# Nanobody design against the acyl carrier protein of Streptococcus pneumoniae

The target was the acyl carrier protein of Streptococcus pneumoniae serotype 4.

Target sequence: MAVFEKVQEIIVEELGKDASEVTLESTFDDLDADSLDLFQVISEIEDAFDIQIEAENDLKTVGDLVAYVEEQAK

Starting nanobody, numbered sequentially along the chain: QVQLQESGGGLVQAGGSLRLSCTTSGFTSNRYVLSWFRQAPGEEREFVGEIIVLFGVTRYADSVKGRFTISRDNAKNTFYLQMNSLKTEDTAVYYCARASQPVYDRSDLSLYDPWGQGTQVTVSS

A model of the two together, with the target as the first chain:
């Protein structure tokens, strides 16, 4: 839960969305982000959790990203 | 080494459909943008569309929005450009290209490496 809340906060701040628009089921395509926005979100998450994001599988939803971050931060 | 190769071009009548392929090799991560460009004779290469691969996010030029769709095969080594409702002005050589950094200016072709060799699409009236 703490991981989702921090990821949501970063997405809200970087994409200018309402928190209600950012759920575990949200896709990044629906959030209307471009590559500059999304790579900045990646960078902020890497800094917040002291990890490096280099996934081989797609992270299509916020939930996918949260699960990935939870696994990498262990 | 990272390589891209386009295929699937050809002659098609206006209103028709065509699917192009971009075969990838040497890629080890999804952290990149895969883009389609096109170039008509005497013109500069023009952005067509992109997929932000890690997130599956697609974006398209206004001139093709609603007609073209980018997708990826299940084996994750081929990207597709599905082109529907083709017009004569879609006639061009189509290229796929990779950017491993954020694309802040799609007209800056130096952001992309590598490029495919191109495949010709000809739309007749």
């Amino acid at each position: 839960m703490a991981v989702f809340e921090k990821v949501q906060e970063i997405i809200v701040e970087e994409l200018g969305k309402d928190a209600s628009e950012v759920t575990l089921e949200s896709t990044f395509d629906d959030l209307d982000a471009d590559s500059l926005d999304l790579f900045q979100v990646i960078s902020e998450i890497e800094d917040a959790f002291d990890i490096q994001i280099e996934a081989e599988n797609d992270l299509k939803t916020v939930g996918d990203l949260v699960a990935y971050v939870e696994e990498q931060a262990k | 080494q990272v390589q891209l190769q386009e295929s699937g071009g050809g002659l098609v009548q206006a209103g028709g459909s065509l699917r192009l392929s971009c075969t990838t090799s040497g890629f080890t991560s999804n952290r990149y943008v895969l883009s389609w460009f096109r170039q008509a004779p005497g013109e500069e290469r023009e952005f067509v569309g992109e997929i932000i691969v890690l997130f599956g996010v697609t974006r398209y030029a206004d001139s093709v929005k609603g007609r073209f769709t980018i997708s990826r095969d299940n084996a994750k080594n081929t990207f597709y450009l599905q082109m529907n409702s083709l017009k004569t002005e879609d006639t061009a050589v189509y290229y796929c290209a990779r950017a491993s950094q954020p694309v802040y200016d799609r007209s800056d072709l130096s952001l992309y490496d590598p490029w495919g060799q191109g495949t010709q699409v000809t739309v007749s009236s």

All structures and binding outcomes here were predicted in silico, not measured.

## Trial 1: F to I at position 55, T to D at position 58

Predicted binding was greatly reduced relative to the starting nanobody, which remained the reference. In the binder's CDR2, F55 had rested against a hydrophobic patch of target F28, L38, I42 and L59, while T58 only grazed target D29. The variant could not be placed reliably, so its contacts were unknown. Losing the ring and bringing an acid near D29 were both plausible causes.

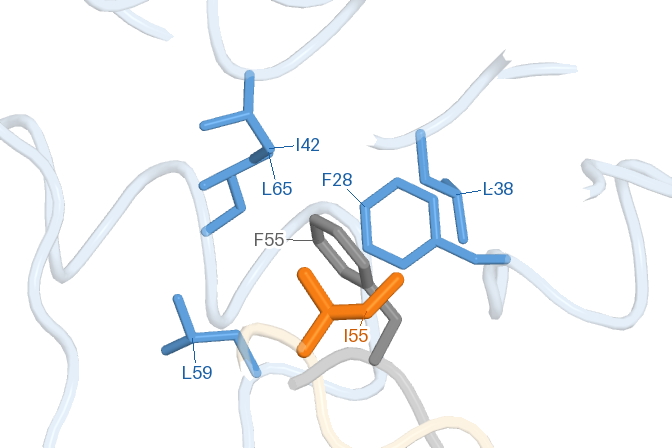
F to I at position 55, with the old side chain gray, the new one orange and target F28, L38, I42, L59 and L65 blue. Dashes in these pictures mark polar contacts in a single prediction; the text goes by what most predictions agree on, which may be fewer bonds.

## Trial 2: F to V at position 55, P to S at position 102

This pair was predicted to impair binding. V55 reached only F28 of the target's hydrophobic patch. In CDR3, P102 had lain against target L36 and F39, whereas serine kept only L36. Binder R31 gained a hydrogen bond to target S43, apparently too little to offset the lost packing.

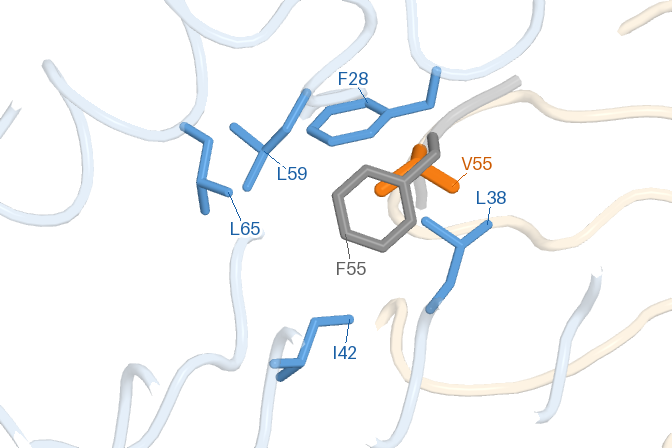
F to V at position 55, beside target F28, L38, I42, L59 and L65.

## Trial 3: N to L at position 30, Q to E at position 101

Predicted binding improved, and both changes entered the reference. In CDR1, N30 had hydrogen-bonded to A55, E56 and D58 in a target loop. Leucine instead packed along E56, N57 and D58, and the binder's framework K76 gained a hydrogen bond to target N57. Even polar loops offer carbon surface that leucine can cover. Binder residue 101 only skimmed target F39 before and after, so the visible difference centred on position 30, though neither change was tested alone.

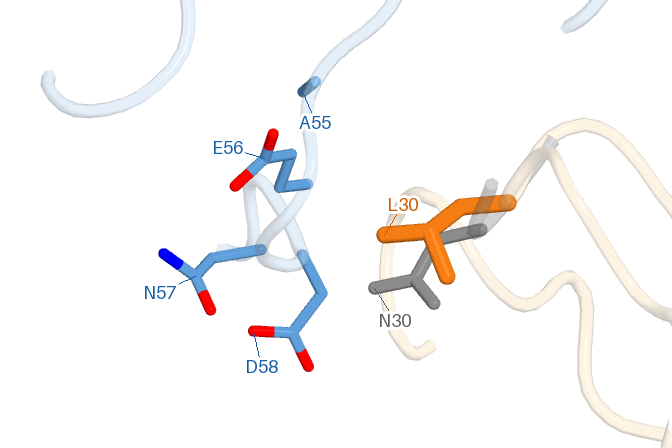
N to L at position 30, beside target A55, E56, N57 and D58.

## Trial 4: L to Y at position 30, R to V at position 31

The variant underperformed the reference in silico. Y30 lay against target A55 and E56, giving up leucine's contacts with N57 and D58. V31 touched target F39 and I42 but could not replace arginine's salt bridge to E46. Removing a positive charge that faced this acidic target probably contributed.

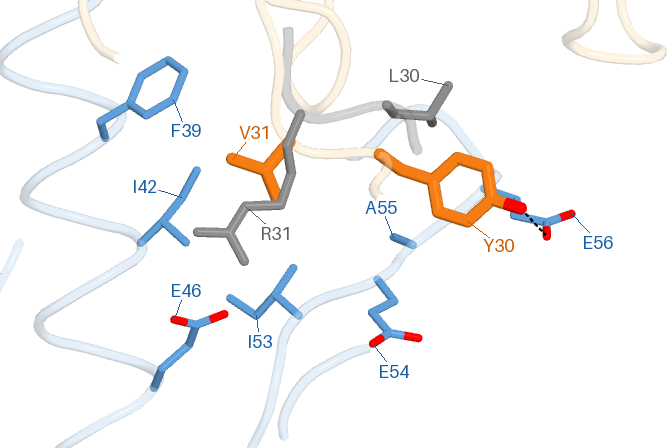
L to Y at position 30 and R to V at position 31, near target F39, I42, E46, A55 and E56.

## Trial 5: F to V at position 55, S to M at position 100

These changes were predicted to be strongly deleterious. V55 kept target F28 and L38 but fell short of I42, which phenylalanine had reached. M100 in CDR3, like the serine before it, hardly met target F39. The result again suggested that a small branched side chain covered the patch poorly.

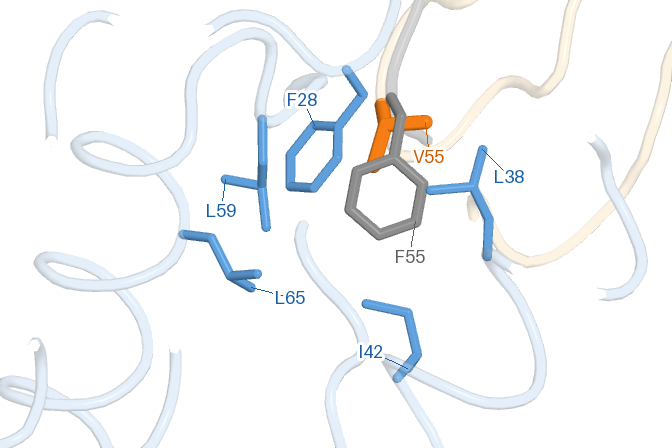
F to V at position 55, among target F28, L38, I42, L59 and L65.

## Trial 6: F to W at position 55, V to S at position 103

Predicted binding was sharply reduced. Tryptophan retained target F28, L38 and I42 and added V41 and L65. However, S103 in CDR3 lost the backbone hydrogen bond that valine had made to target S35. Binder I52 also left target D34, and binder R59 lost its salt bridge to D32. Either the larger ring or an altered CDR3 may have shifted the binder away from this stretch of the target.

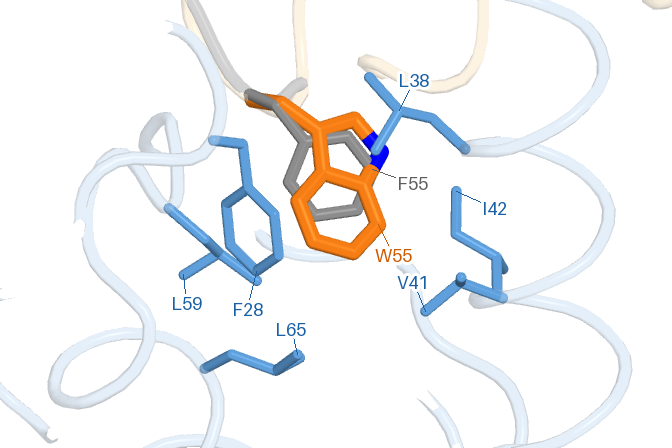
F to W at position 55, among target F28, L38, V41, I42, L59 and L65.

## Trial 7: R to K at position 31, G to V at position 56

This design was predicted to bind more tightly and became the reference. K31 preserved the salt bridge to target E46, while also packing against I42 and hydrogen-bonding to the I53 backbone. In CDR2, G56 had only brushed target D29, whereas valine leaned on D58 and K60.

Binder F55 picked up target L59 and binder R59 formed a salt bridge with D29, although contacts with target D34 and N57 were lost. Keeping the charge while adding packing seemed to suit this surface, but the share of each change was unknown.

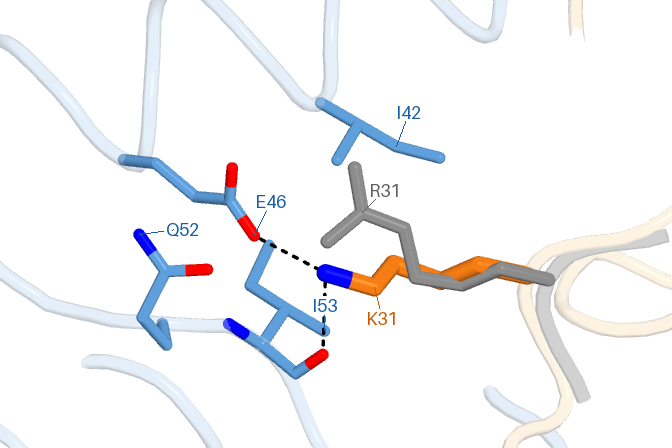
R to K at position 31, beside target I42, E46, Q52 and I53.

## Trial 8: V to S at position 33, V to D at position 56

The variant was predicted to bind more weakly. In CDR1, S33 lost most of valine's contact with target F39. D56 formed a salt bridge with target K60, but its charge also sat close to target D58. Repulsion may have cancelled the attraction where neutral valine had packed against both.

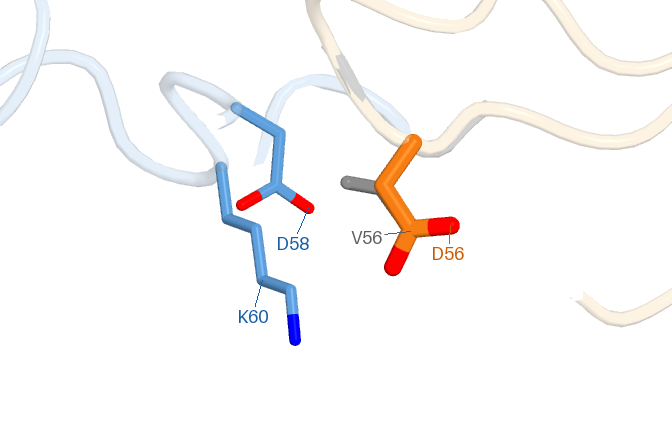
V to D at position 56, beside target D58 and K60.

## Trial 9: P to G at position 102, Y to P at position 104

Together these CDR3 changes were predicted to be beneficial, and both were carried forward. The contacts did not explain why. G102 only skimmed target S35, L36 and F39, where proline had packed against the last two, and residue 104 stayed in marginal contact with target L36. Glycine frees the backbone and proline restricts it, so a more suitable loop shape was one possibility.

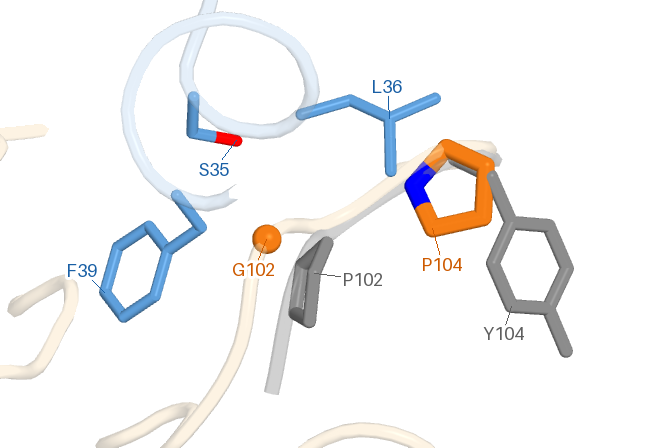
P to G at position 102 and Y to P at position 104, near target S35, L36 and F39.

## Trial 10: V to S at position 56, E to L at position 101

Predicted binding was reduced. S56 stayed against target K60 and traded packing on D58 for a hydrogen bond, while binder L30 also lost its contact with D58. L101 covered target S35, L38 and F39, far more than glutamate had, and binder K31 gained a salt bridge to target E54. Given these gains, the contacts offered no clear explanation.

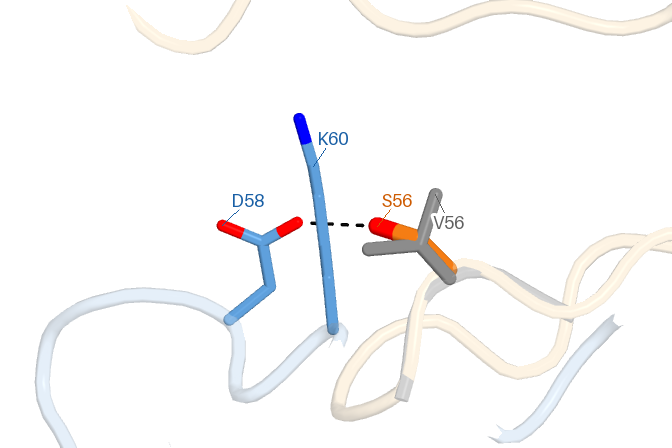
V to S at position 56, beside target D58 and K60.

## Trial 11: R to P at position 59, G to T at position 102

This design underperformed by a wide margin in silico. In CDR2, R59 had made a salt bridge to target D29 and a hydrogen bond to the A33 backbone. Proline, with no charge or hydrogen-bond donor, made no lasting contact. T102 added packing against target L36 and F39, but may have cost backbone freedom.

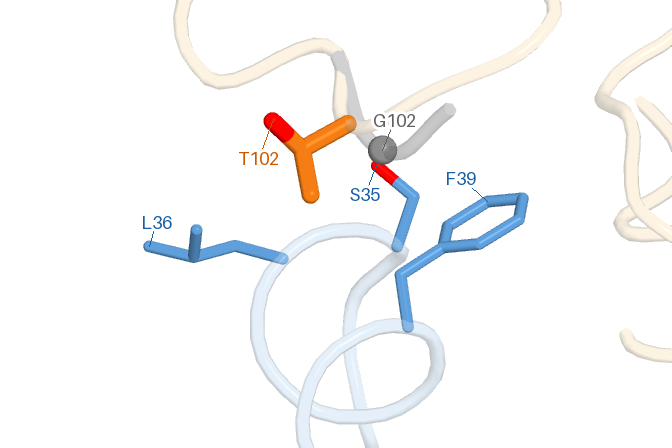
G to T at position 102, beside target S35, L36 and F39.

## Trial 12: I to T at position 52, G to P at position 102

The two changes were predicted to impair binding. In CDR2, I52 had spanned target S35 and L38, and the smaller, more polar threonine reached only L38. P102 restored packing against target L36 and F39, but binder V103 lost its backbone hydrogen bond to S35, perhaps because the loop had stiffened.

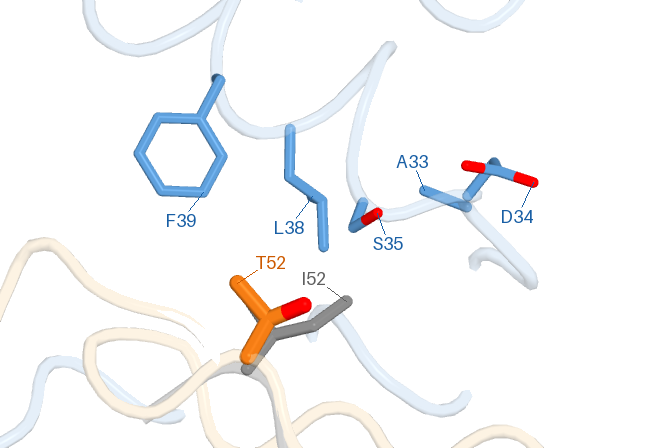
I to T at position 52, near target A33, D34, S35, L38 and F39.

## Trial 13: V to I at position 33, E to M at position 101

Predicted binding was essentially unchanged, and neither change was kept. I33 retained valine's contact with target F39 and added S35, while M101 stayed as peripheral to F39 as glutamate had been. Position 33 appeared to have room for a slightly larger hydrophobic side chain.

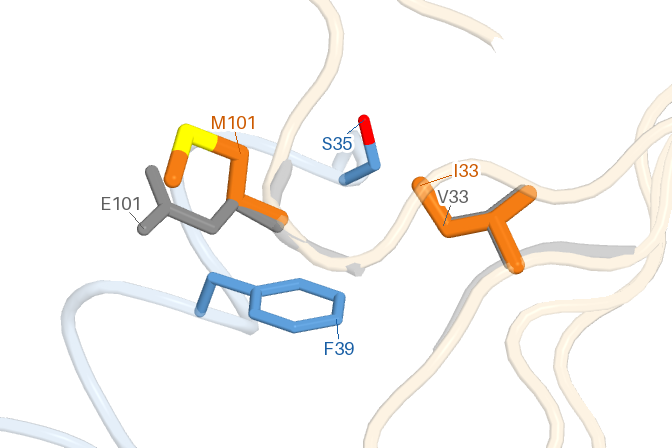
V to I at position 33 and E to M at position 101, near target S35 and F39.

## Trial 14: L to F at position 54, R to H at position 59

The variant was predicted to bind far more weakly. In CDR2, F54 kept leucine's packing on target I42 and L59 and its backbone hydrogen bond to L59, adding I53 and A55. However, binder K31 and F55 lost packing on target I53 and L59 respectively, which hinted at crowding. H59 still bonded to the target's A33 backbone but, being shorter and mostly neutral, lacked the salt bridge to D29.

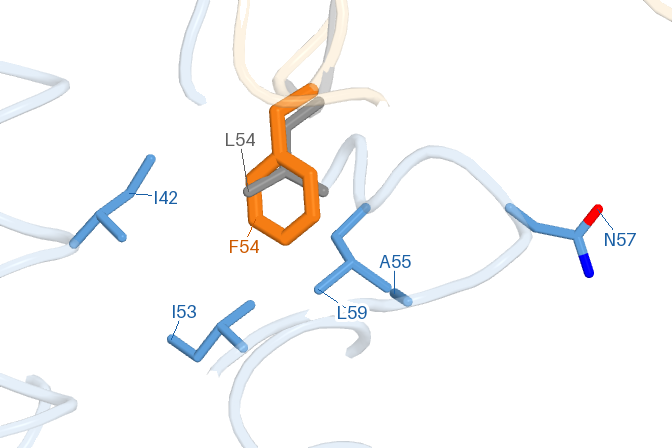
L to F at position 54, among target I42, I53, A55, N57 and L59.

## Trial 15: Y to W at position 32, L to Q at position 54

This combination was predicted to be deleterious. Either ring at CDR1 position 32 merely grazed target F39. Q54 held on to target L59 and added a hydrogen bond to the N57 backbone, but lost I42, and binder L30 withdrew from target E56 and D58. The new polar bond seemed a poor exchange for that packing.

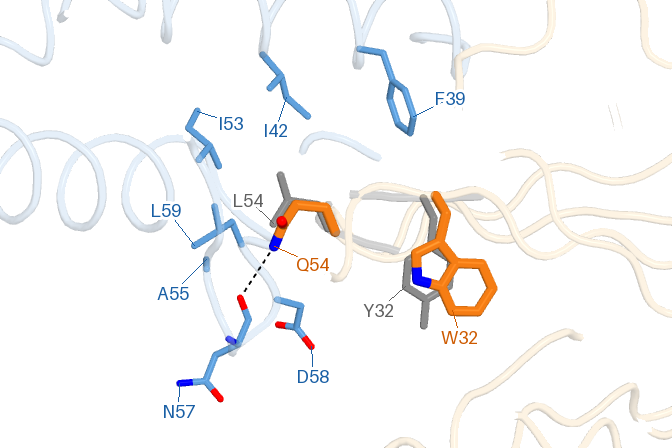
L to Q at position 54 and Y to W at position 32, near target F39, I42, N57 and L59.

## Trial 16: Y to N at position 32, G to V at position 102

A large reduction in predicted binding followed. N32 lost even tyrosine's faint contact with target F39, while V102 settled against L36 and F39. Binder L30 left target E56 and D58, and binder F55 left target L59. With binder K31 and I52 now also touching F39, the nanobody may have tilted toward that helix at the expense of the target's loop.

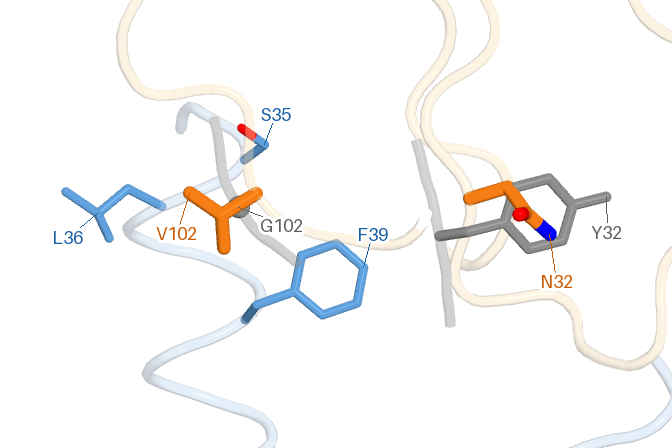
G to V at position 102 and Y to N at position 32, near target S35, L36 and F39.

## Trial 17: L to I at position 54, G to P at position 102

The pair underperformed the reference in silico. I54 kept the backbone hydrogen bond and packing with target L59 but lost I42, suggesting that side-chain branching mattered. P102 again covered target L36 and F39 more closely than glycine, and its effect could not be separated from that of I54.

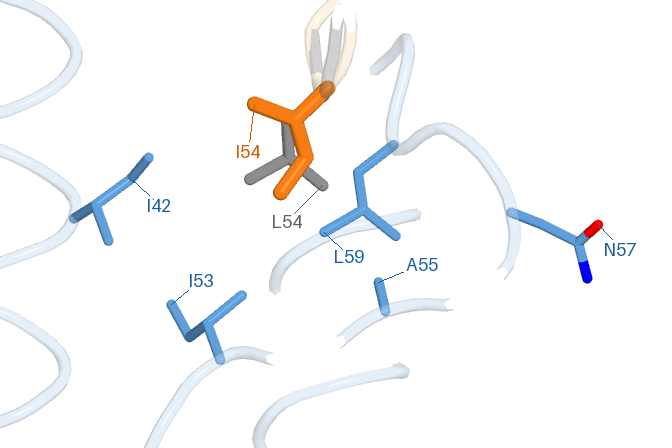
L to I at position 54, among target I42, I53, A55, N57 and L59.

## The final design

The best design came from trial 9 and was predicted to bind far more tightly than the starting nanobody. It carried L30 and E101 from trial 3, K31 and V56 from trial 7, and G102 and P104 from trial 9.

Final sequence: QVQLQESGGGLVQAGGSLRLSCTTSGFTSLKYVLSWFRQAPGEEREFVGEIIVLFVVTRYADSVKGRFTISRDNAKNTFYLQMNSLKTEDTAVYYCARASEGVPDRSDLSLYDPWGQGTQVTVSS

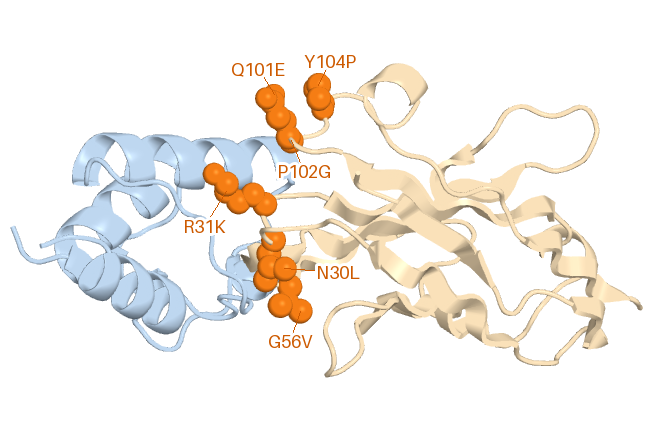
The final complex, with the target pale blue, the binder pale orange and side chains that differ from the start as orange spheres.

## What this target wants from a binder

Because changes always came in pairs, preferences at single positions remained inferences. The predictions favored a hydrophobic CDR2, with F55 on target F28, L38, I42 and L59, and L54 on I42 and L59, pairing its backbone with the latter. Around them, binder I52 and V57 covered target L38, and binder V33 met F39. Along the target loop from E56 to K60, neutral aliphatic side chains fared best, namely L30 and V56.

Positive charges were favored opposite the target's acids, with binder K31 facing E46 and binder R59 facing D29. In CDR3, the predictions favored G102 together with P104, and an intact backbone hydrogen bond from V103 to target S35.

They disfavored designs that resized F55, replaced L54, removed either salt bridge, put polar residues at binder positions 33, 52 or 56, or gave G102 a side chain. Extra contacts were a poor guide, since several designs gained them while losing established ones and were predicted to bind more weakly.